# Substitutions in a minibinder against an Amycolatopsis tetracyclin repressor-like protein

The target was the tetracyclin repressor-like C-terminal domain-containing protein from Amycolatopsis.

Target sequence: MPDSGTLRDDLLAYATSLAKYLTSPAGNALDRTLASAGDDPITQQLRDQYWDARYAQPGQIAAWAVKRGELPEATDPRFVLELLVAPPHFRIVLTREPLDPDLPARIVDALLHGLLPAADGPPRSRLS

Starting binder sequence: MKEKDKKKARVLKFVKAALKAAKDHPTDKEDLREALEPLLVFAKDLPDDDEIRKAIQEIRKRAQ

Structure prediction before any mutation:
Amino acid sequence: MPDSGTLRDDLLAYATSLAKYLTSPAGNALDRTLASAGDDPITQQLRDQYWDARYAQPGQIAAWAVKRGELPEATDPRFVLELLVAPPHFRIVLTREPLDPDLPARIVDALLHGLLPAADGPPRSRLS
Amino acid sequence: MKEKDKKKARVLKFVKAALKAAKDHPTDKEDLREALEPLLVFAKDLPDDDEIRKAIQEIRKRAQ
């Protein structure tokens, strides 16, 4: 895979910041409160607005990578962000498990490299 | 009740629940700021009134 240190670094920095927020006492409680709120249309609109505000700045990472040619032109930048943020939220909201410290890097590397082993290349001593 | 009044009541309930979570769970100031500042987006389409102003002030107090 091409070494796009700027893209990987940006995604990793964001995912690391998200993990810190979700494991902070206030961030954890707020995310669970927002996720467990009711389903009426006004509450859904407020929940949507909160998430849009939370993700507005980092949502540009993938969009800029597409414009720079670091991601394919057909890439949906919102989908890239969703793949990045969904696993930490799944652990906090649904399974209520602690986030492990390596989760951000594992998410970013899976997103950029896929999950299949590298074929027939030199062995790598680490995934980074 | 007018649609604006229903939205205001829901905003205040949402913000109060978030502020209670922040009060009940101490954390550092930077993390509080990141958690609470997005709540300010809720107020921008609502009329300015005492309850909305108090909620905004409490968010800023806890996020500072």

All structures and binding outcomes described here were computed, not measured.

1. The first trial made the substitution K7T in binder helix 1, where the lysine lay against target I42. Predicted binding was much weaker than for the starting design, which remained the baseline. The variant could not be placed on the target with confidence. Threonine is short and poorly suited to helices, either of which may have mattered.

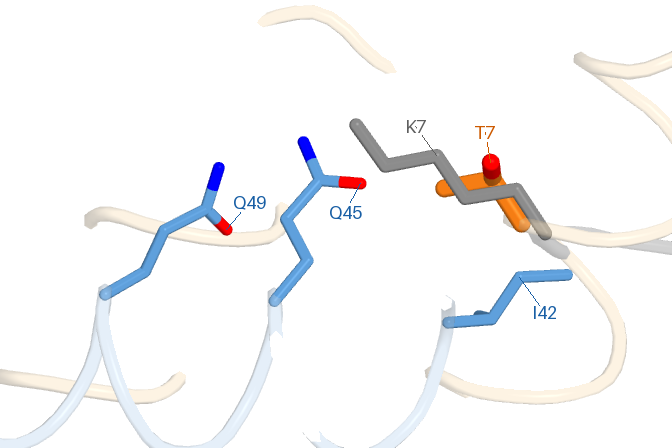
K7T overlaid on the starting pose near target I42, Q45 and Q49, with the old side chain gray, the new one orange and target residues blue. Throughout, dashed lines are the polar contacts of just the one model drawn; some don't hold up in repeat predictions, and the text doesn't count them.

2. F42L replaced a helix 2 phenylalanine that rested on target L46 and Y50. Predicted affinity was higher, and the variant became the baseline. Leucine kept both partners, while helix 1 contacts shifted, with binder E3 reaching target I42 and binder K13 reaching target T33. The smaller hydrophobic side chain may have let the helices settle differently.

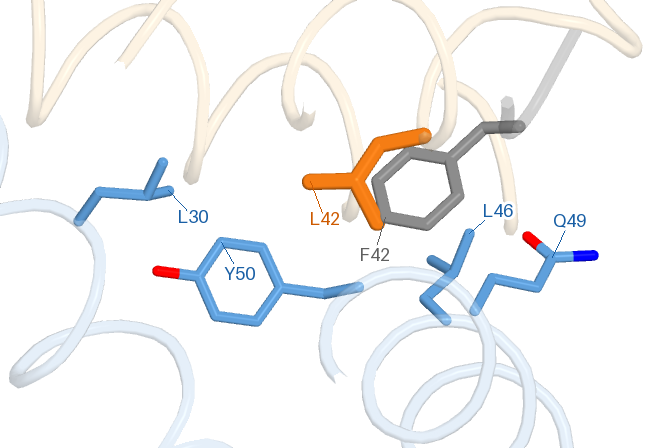
F42L with target L30, L46, Q49 and Y50.

3. E3F+V41L changed a helix 1 glutamate touching target I42 and a helix 2 valine touching target Q49 and A53. The calculation disfavored the pair, and it was dropped. F3 still met I42, but L41 retained only A53, and binder D28 lost its salt bridge to target K20. The added bulk apparently bought no packing, though neither substitution could be blamed individually.

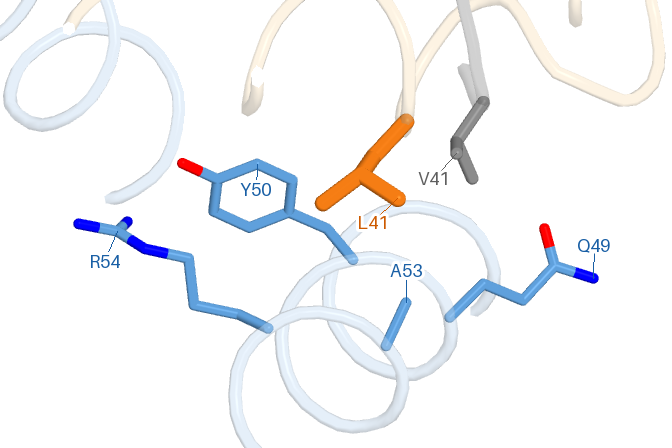
V41L with target Q49, Y50, A53 and R54.

4. K7L exchanged the lysine, now against target I42 and L46, for leucine. The variant was expected to be a much weaker binder and was discarded. Leucine touched the same residues, so the contacts did not explain the loss.

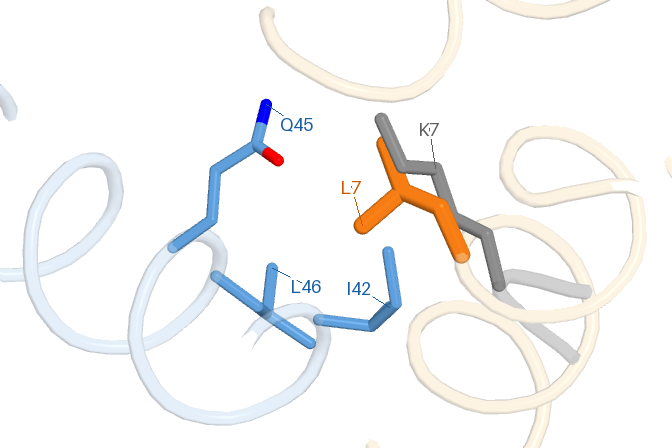
K7L with target I42, Q45 and L46.

5. F14I altered the helix 1 ring that lay across target T33, L34, A37 and L46. Predicted affinity was lower, so F14 stayed. Isoleucine reached only T33 and L34, and binder K13 and A17 both lost contact with T33. This largely hydrophobic patch probably needed the breadth of the aromatic ring.

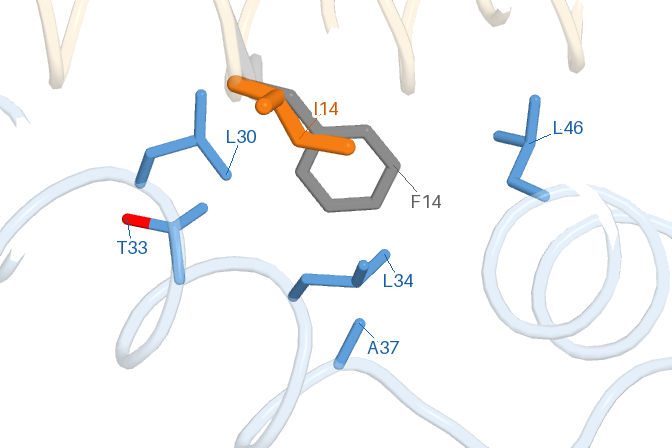
F14I with target L30, T33, L34, A37 and L46.

6. K6I replaced another helix 1 lysine adjoining target I42. The calculation favored it, and it entered the baseline. Isoleucine kept that contact, plausibly offering a better nonpolar match than a flexible, charged side chain. Farther away, binder T27 gained a hydrogen bond to the backbone of target A26, and binder A35 met target Y21.

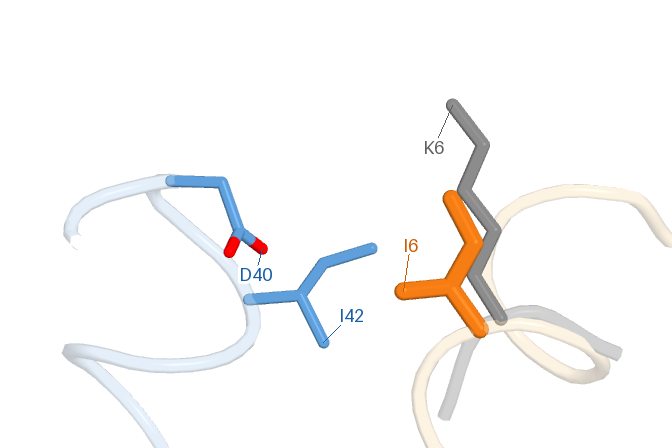
K6I with target D40 and I42.

7. D31E lengthened a helix 2 aspartate that formed a salt bridge with target K20 and touched target Y21 and S24. Predicted binding was weaker, and the baseline stood. Glutamate kept only S24, while the binder also lost the T27 hydrogen bond and a salt bridge from E34 to target R54. In this background, the longer side chain seemed to unsettle the surrounding polar contacts.

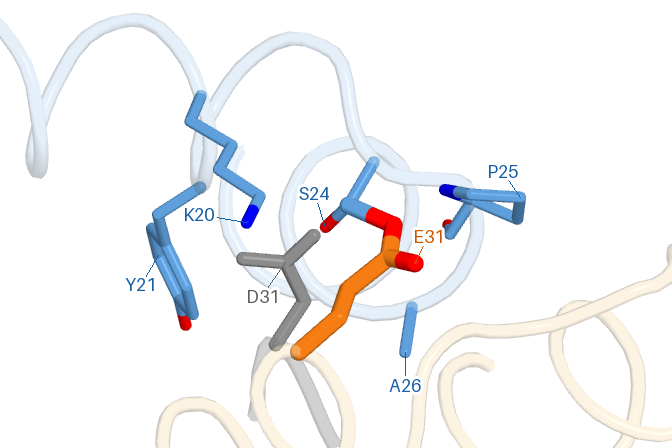
D31E with target K20, Y21, S24, P25 and A26.

8. P38D substituted a helix 2 proline resting on target Y50. Predicted affinity was essentially unchanged, and proline was retained. Aspartate made a hydrogen bond to target Y21 and a salt bridge to target R54, but binder L42 drew away from target Q49 and Y50. The lost packing, with the cost of stripping water from a charge, may have offset the polar gains.

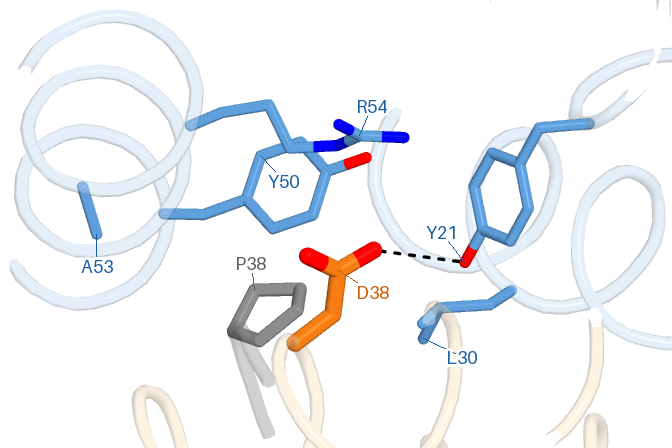
P38D with target Y21, L30, Y50, A53 and R54.

9. E34Q+L39F changed two helix 2 residues: the glutamate touched target Y21 and paired with target R54, and the leucine contacted target L30. The pair was strongly disfavored by the calculation and was rejected. Q34 lost the salt bridge and only grazed the target, while F39 met L30 and target Y50. Binder F14 also lost target L46. Poor contact at 34 or crowding at 39 could have been responsible.

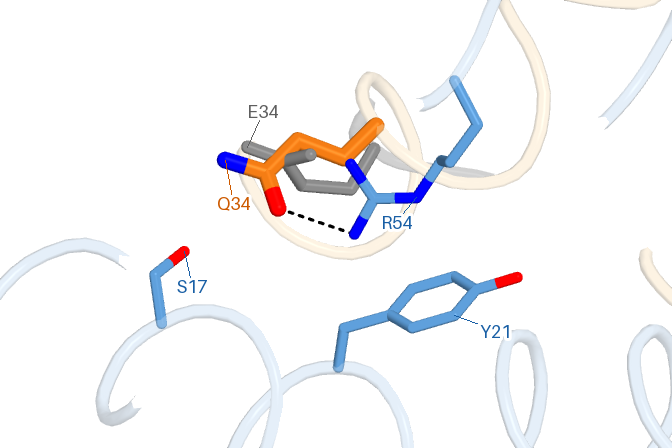
E34Q with target S17, Y21 and R54.

10. A21G+L39M replaced a helix 1 alanine against target P25 together with the leucine against target L30. Predicted binding was far weaker, leaving the baseline as it was. Both new residues made only marginal contact, and the binder loop lost its T27 hydrogen bond and D28 salt bridge. Glycine tends to destabilize helices and methionine is more flexible than leucine, so either might have loosened this region.

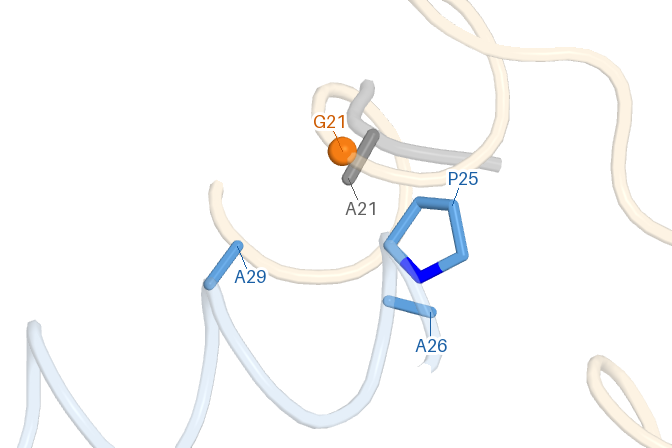
A21G with target P25, A26 and A29.

11. K54A removed a helix 3 lysine that had no persistent contact with the target. The variant was expected to be a weaker binder and was not kept. Alanine made no lasting contact either, so the interface offered no explanation. An effect on the binder's fold or charge was possible.

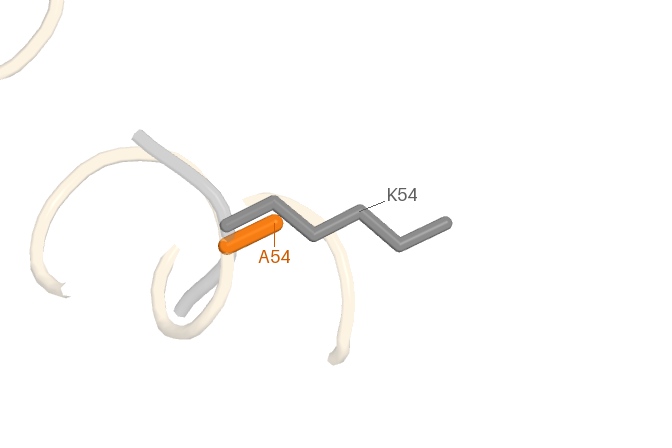
K54A, with no target residue close enough to be drawn.

12. A18T+H25Q changed a helix 1 alanine that skimmed target A26 and L30, and a loop histidine lying on target P25. Predicted affinity was higher, and both substitutions were carried forward. T18 still only skimmed its neighbors and Q25 remained on P25. The contacts thus revealed neither the reason nor which substitution mattered.

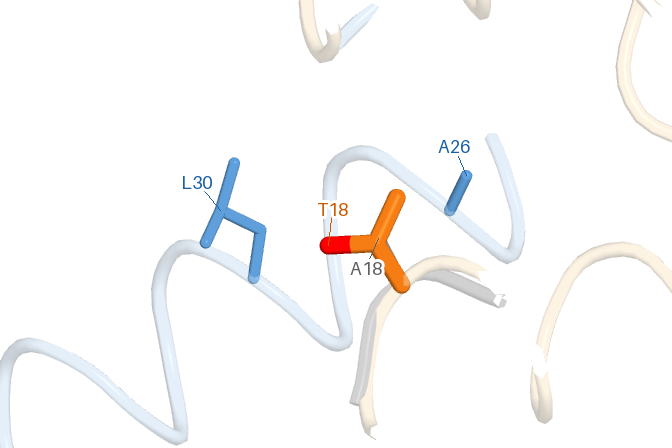
A18T with target A26 and L30.

13. D31E was tried on the new baseline, where the aspartate still paired with target K20 and touched target Y21 and S24. Predicted binding was about the same, and D31 stayed. This time glutamate preserved all these contacts, although binder D28 lost its bridge to K20. Tolerance of the longer acid appeared to depend on the surrounding sequence.

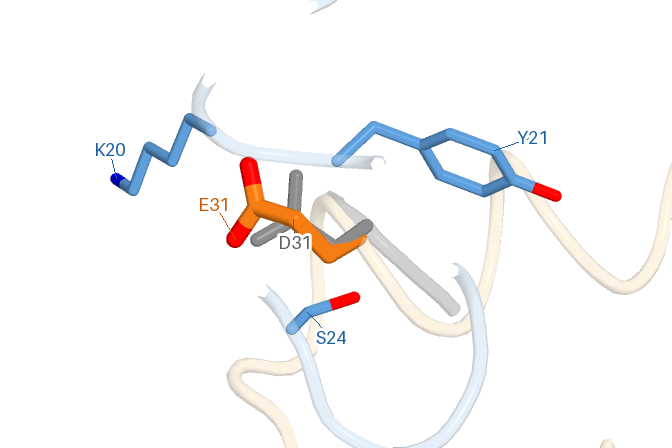
D31E with target K20, Y21 and S24.

14. E3D+K13A shortened two helix 1 residues, which touched target I42 and T33, respectively. The calculation showed no clear preference, and the pair was not adopted. D3 stayed on I42, whereas A13 scarcely reached T33, suggesting that the lysine's contact contributed little.

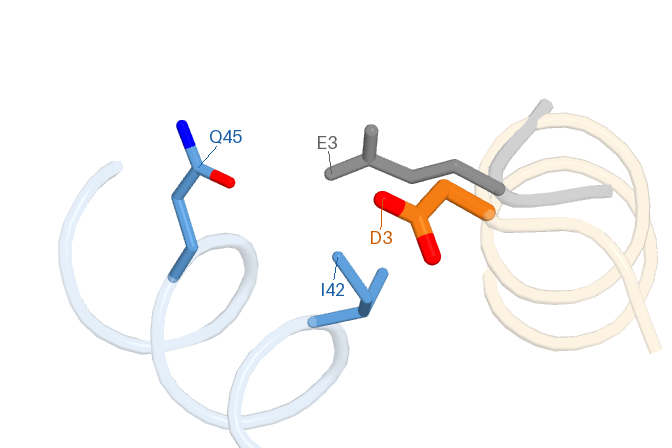
E3D with target I42 and Q45.

15. E3D was then made alone, again at the contact with target I42. Predicted affinity was similar to that of the baseline, which was retained. Aspartate held the same contact, so the length of this acidic side chain seemed unimportant.

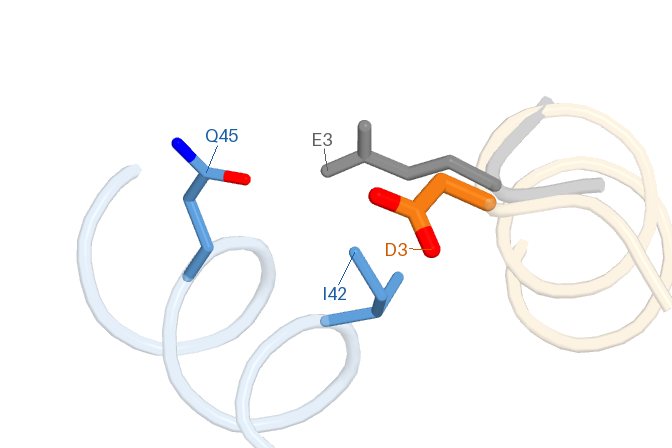
E3D, made alone, with target I42 and Q45.

16. K7Y+L42F replaced the lysine beside target I42 and the leucine on target L46, Q49 and Y50. The variant was expected to bind about as well as the baseline and was set aside. Y7 spanned I42 and L46, and F42 kept leucine's partners, but binder F14, A17 and L39 each lost some packing. Since leucine had been favored at 42 in trial 2, tyrosine may have compensated for the reversal, though it was not tested alone.

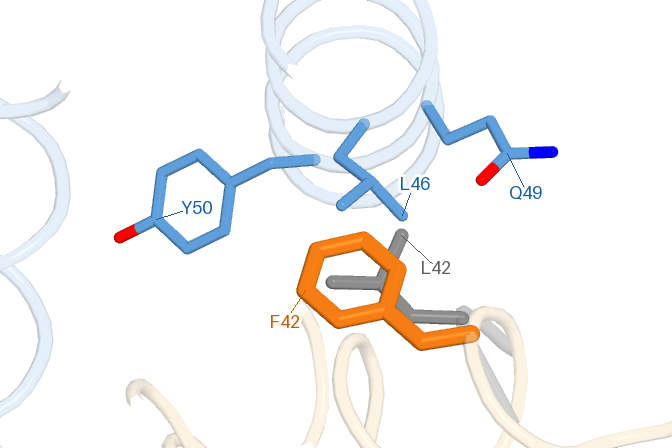
L42F with target L46, Q49 and Y50.

17. E34M+V41S changed the helix 2 glutamate that touched target Y21 and paired with target R54, and the valine against target A53. Predicted binding was stronger, and this variant became the baseline. M34 lay against target Y14, S17, L18 and Y21, with a backbone hydrogen bond to R54, while S41 formed a backbone hydrogen bond with target Q49. Broader nonpolar packing may have outweighed the lost salt bridge, but the serine's share could not be separated.

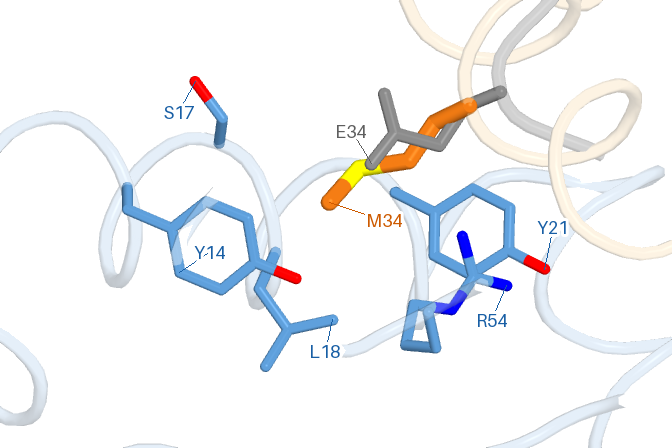
E34M with target Y14, S17, L18, Y21 and R54.

18. A35I enlarged a helix 2 alanine facing target Y21. The calculation disfavored it, and alanine was kept. Isoleucine additionally reached target L30, but binder M34 lost its backbone hydrogen bond to target R54. The branched side chain may have displaced its neighbor.

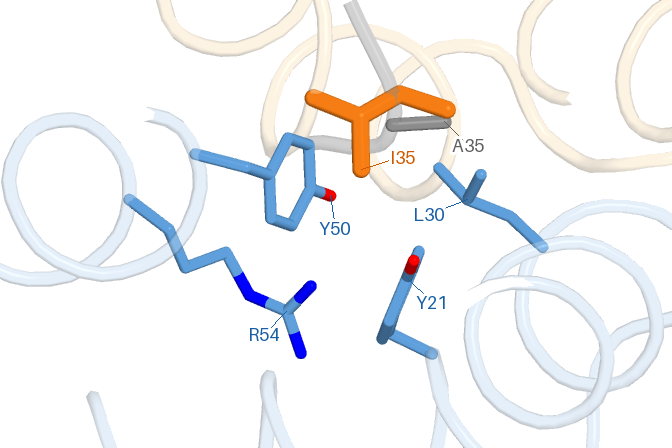
A35I with target Y21, L30, Y50 and R54.

The best design came from trial 17 and carried K6I+A18T+H25Q+E34M+V41S+F42L. Its interface was modelled with confidence, and its predicted binding was much stronger than that of the starting design.

Final binder sequence: MKEKDIKKARVLKFVKATLKAAKDQPTDKEDLRMALEPLLSLAKDLPDDDEIRKAIQEIRKRAQ

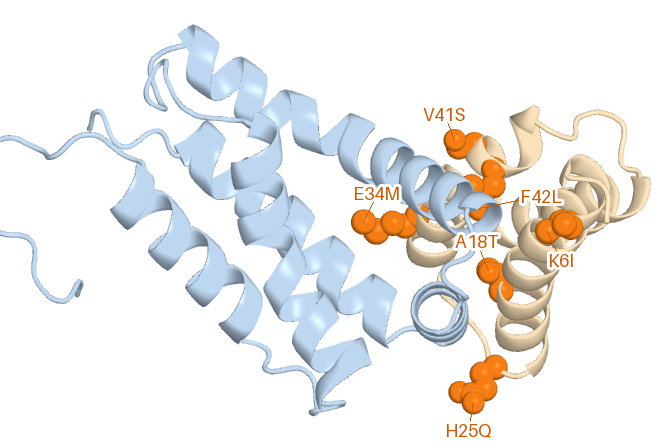
The final complex, with the target pale blue, the binder pale orange and side chains differing from the start shown as orange spheres.

For this target, the predictions favored well-fitted hydrophobic side chains on two binder helices. In helix 1, these were isoleucine at 6 against target I42 and a broad aromatic ring at 14 over target L30, T33, L34 and A37. In helix 2, they were leucine at 42 on target L46 and Y50, a small residue at 35 and, in combination with serine at 41, methionine at 34 beside target Y14, L18 and Y21. Polar contacts accompanied this packing: binder R10 with target D40 and T43, binder D28 and D31 with target K20, and binder T27 with the target A26 backbone. The T18 and Q25 pair was also favored, for reasons that remained unclear.

The predictions argued against threonine or leucine at binder position 7, isoleucine at 14 or 35, and alanine at 54. Both pairs that replaced binder L39 were strongly disfavored, making leucine the cautious choice against target L30. Extra contacts at one position, as with P38D and A35I, brought no predicted gain when nearby contacts were lost.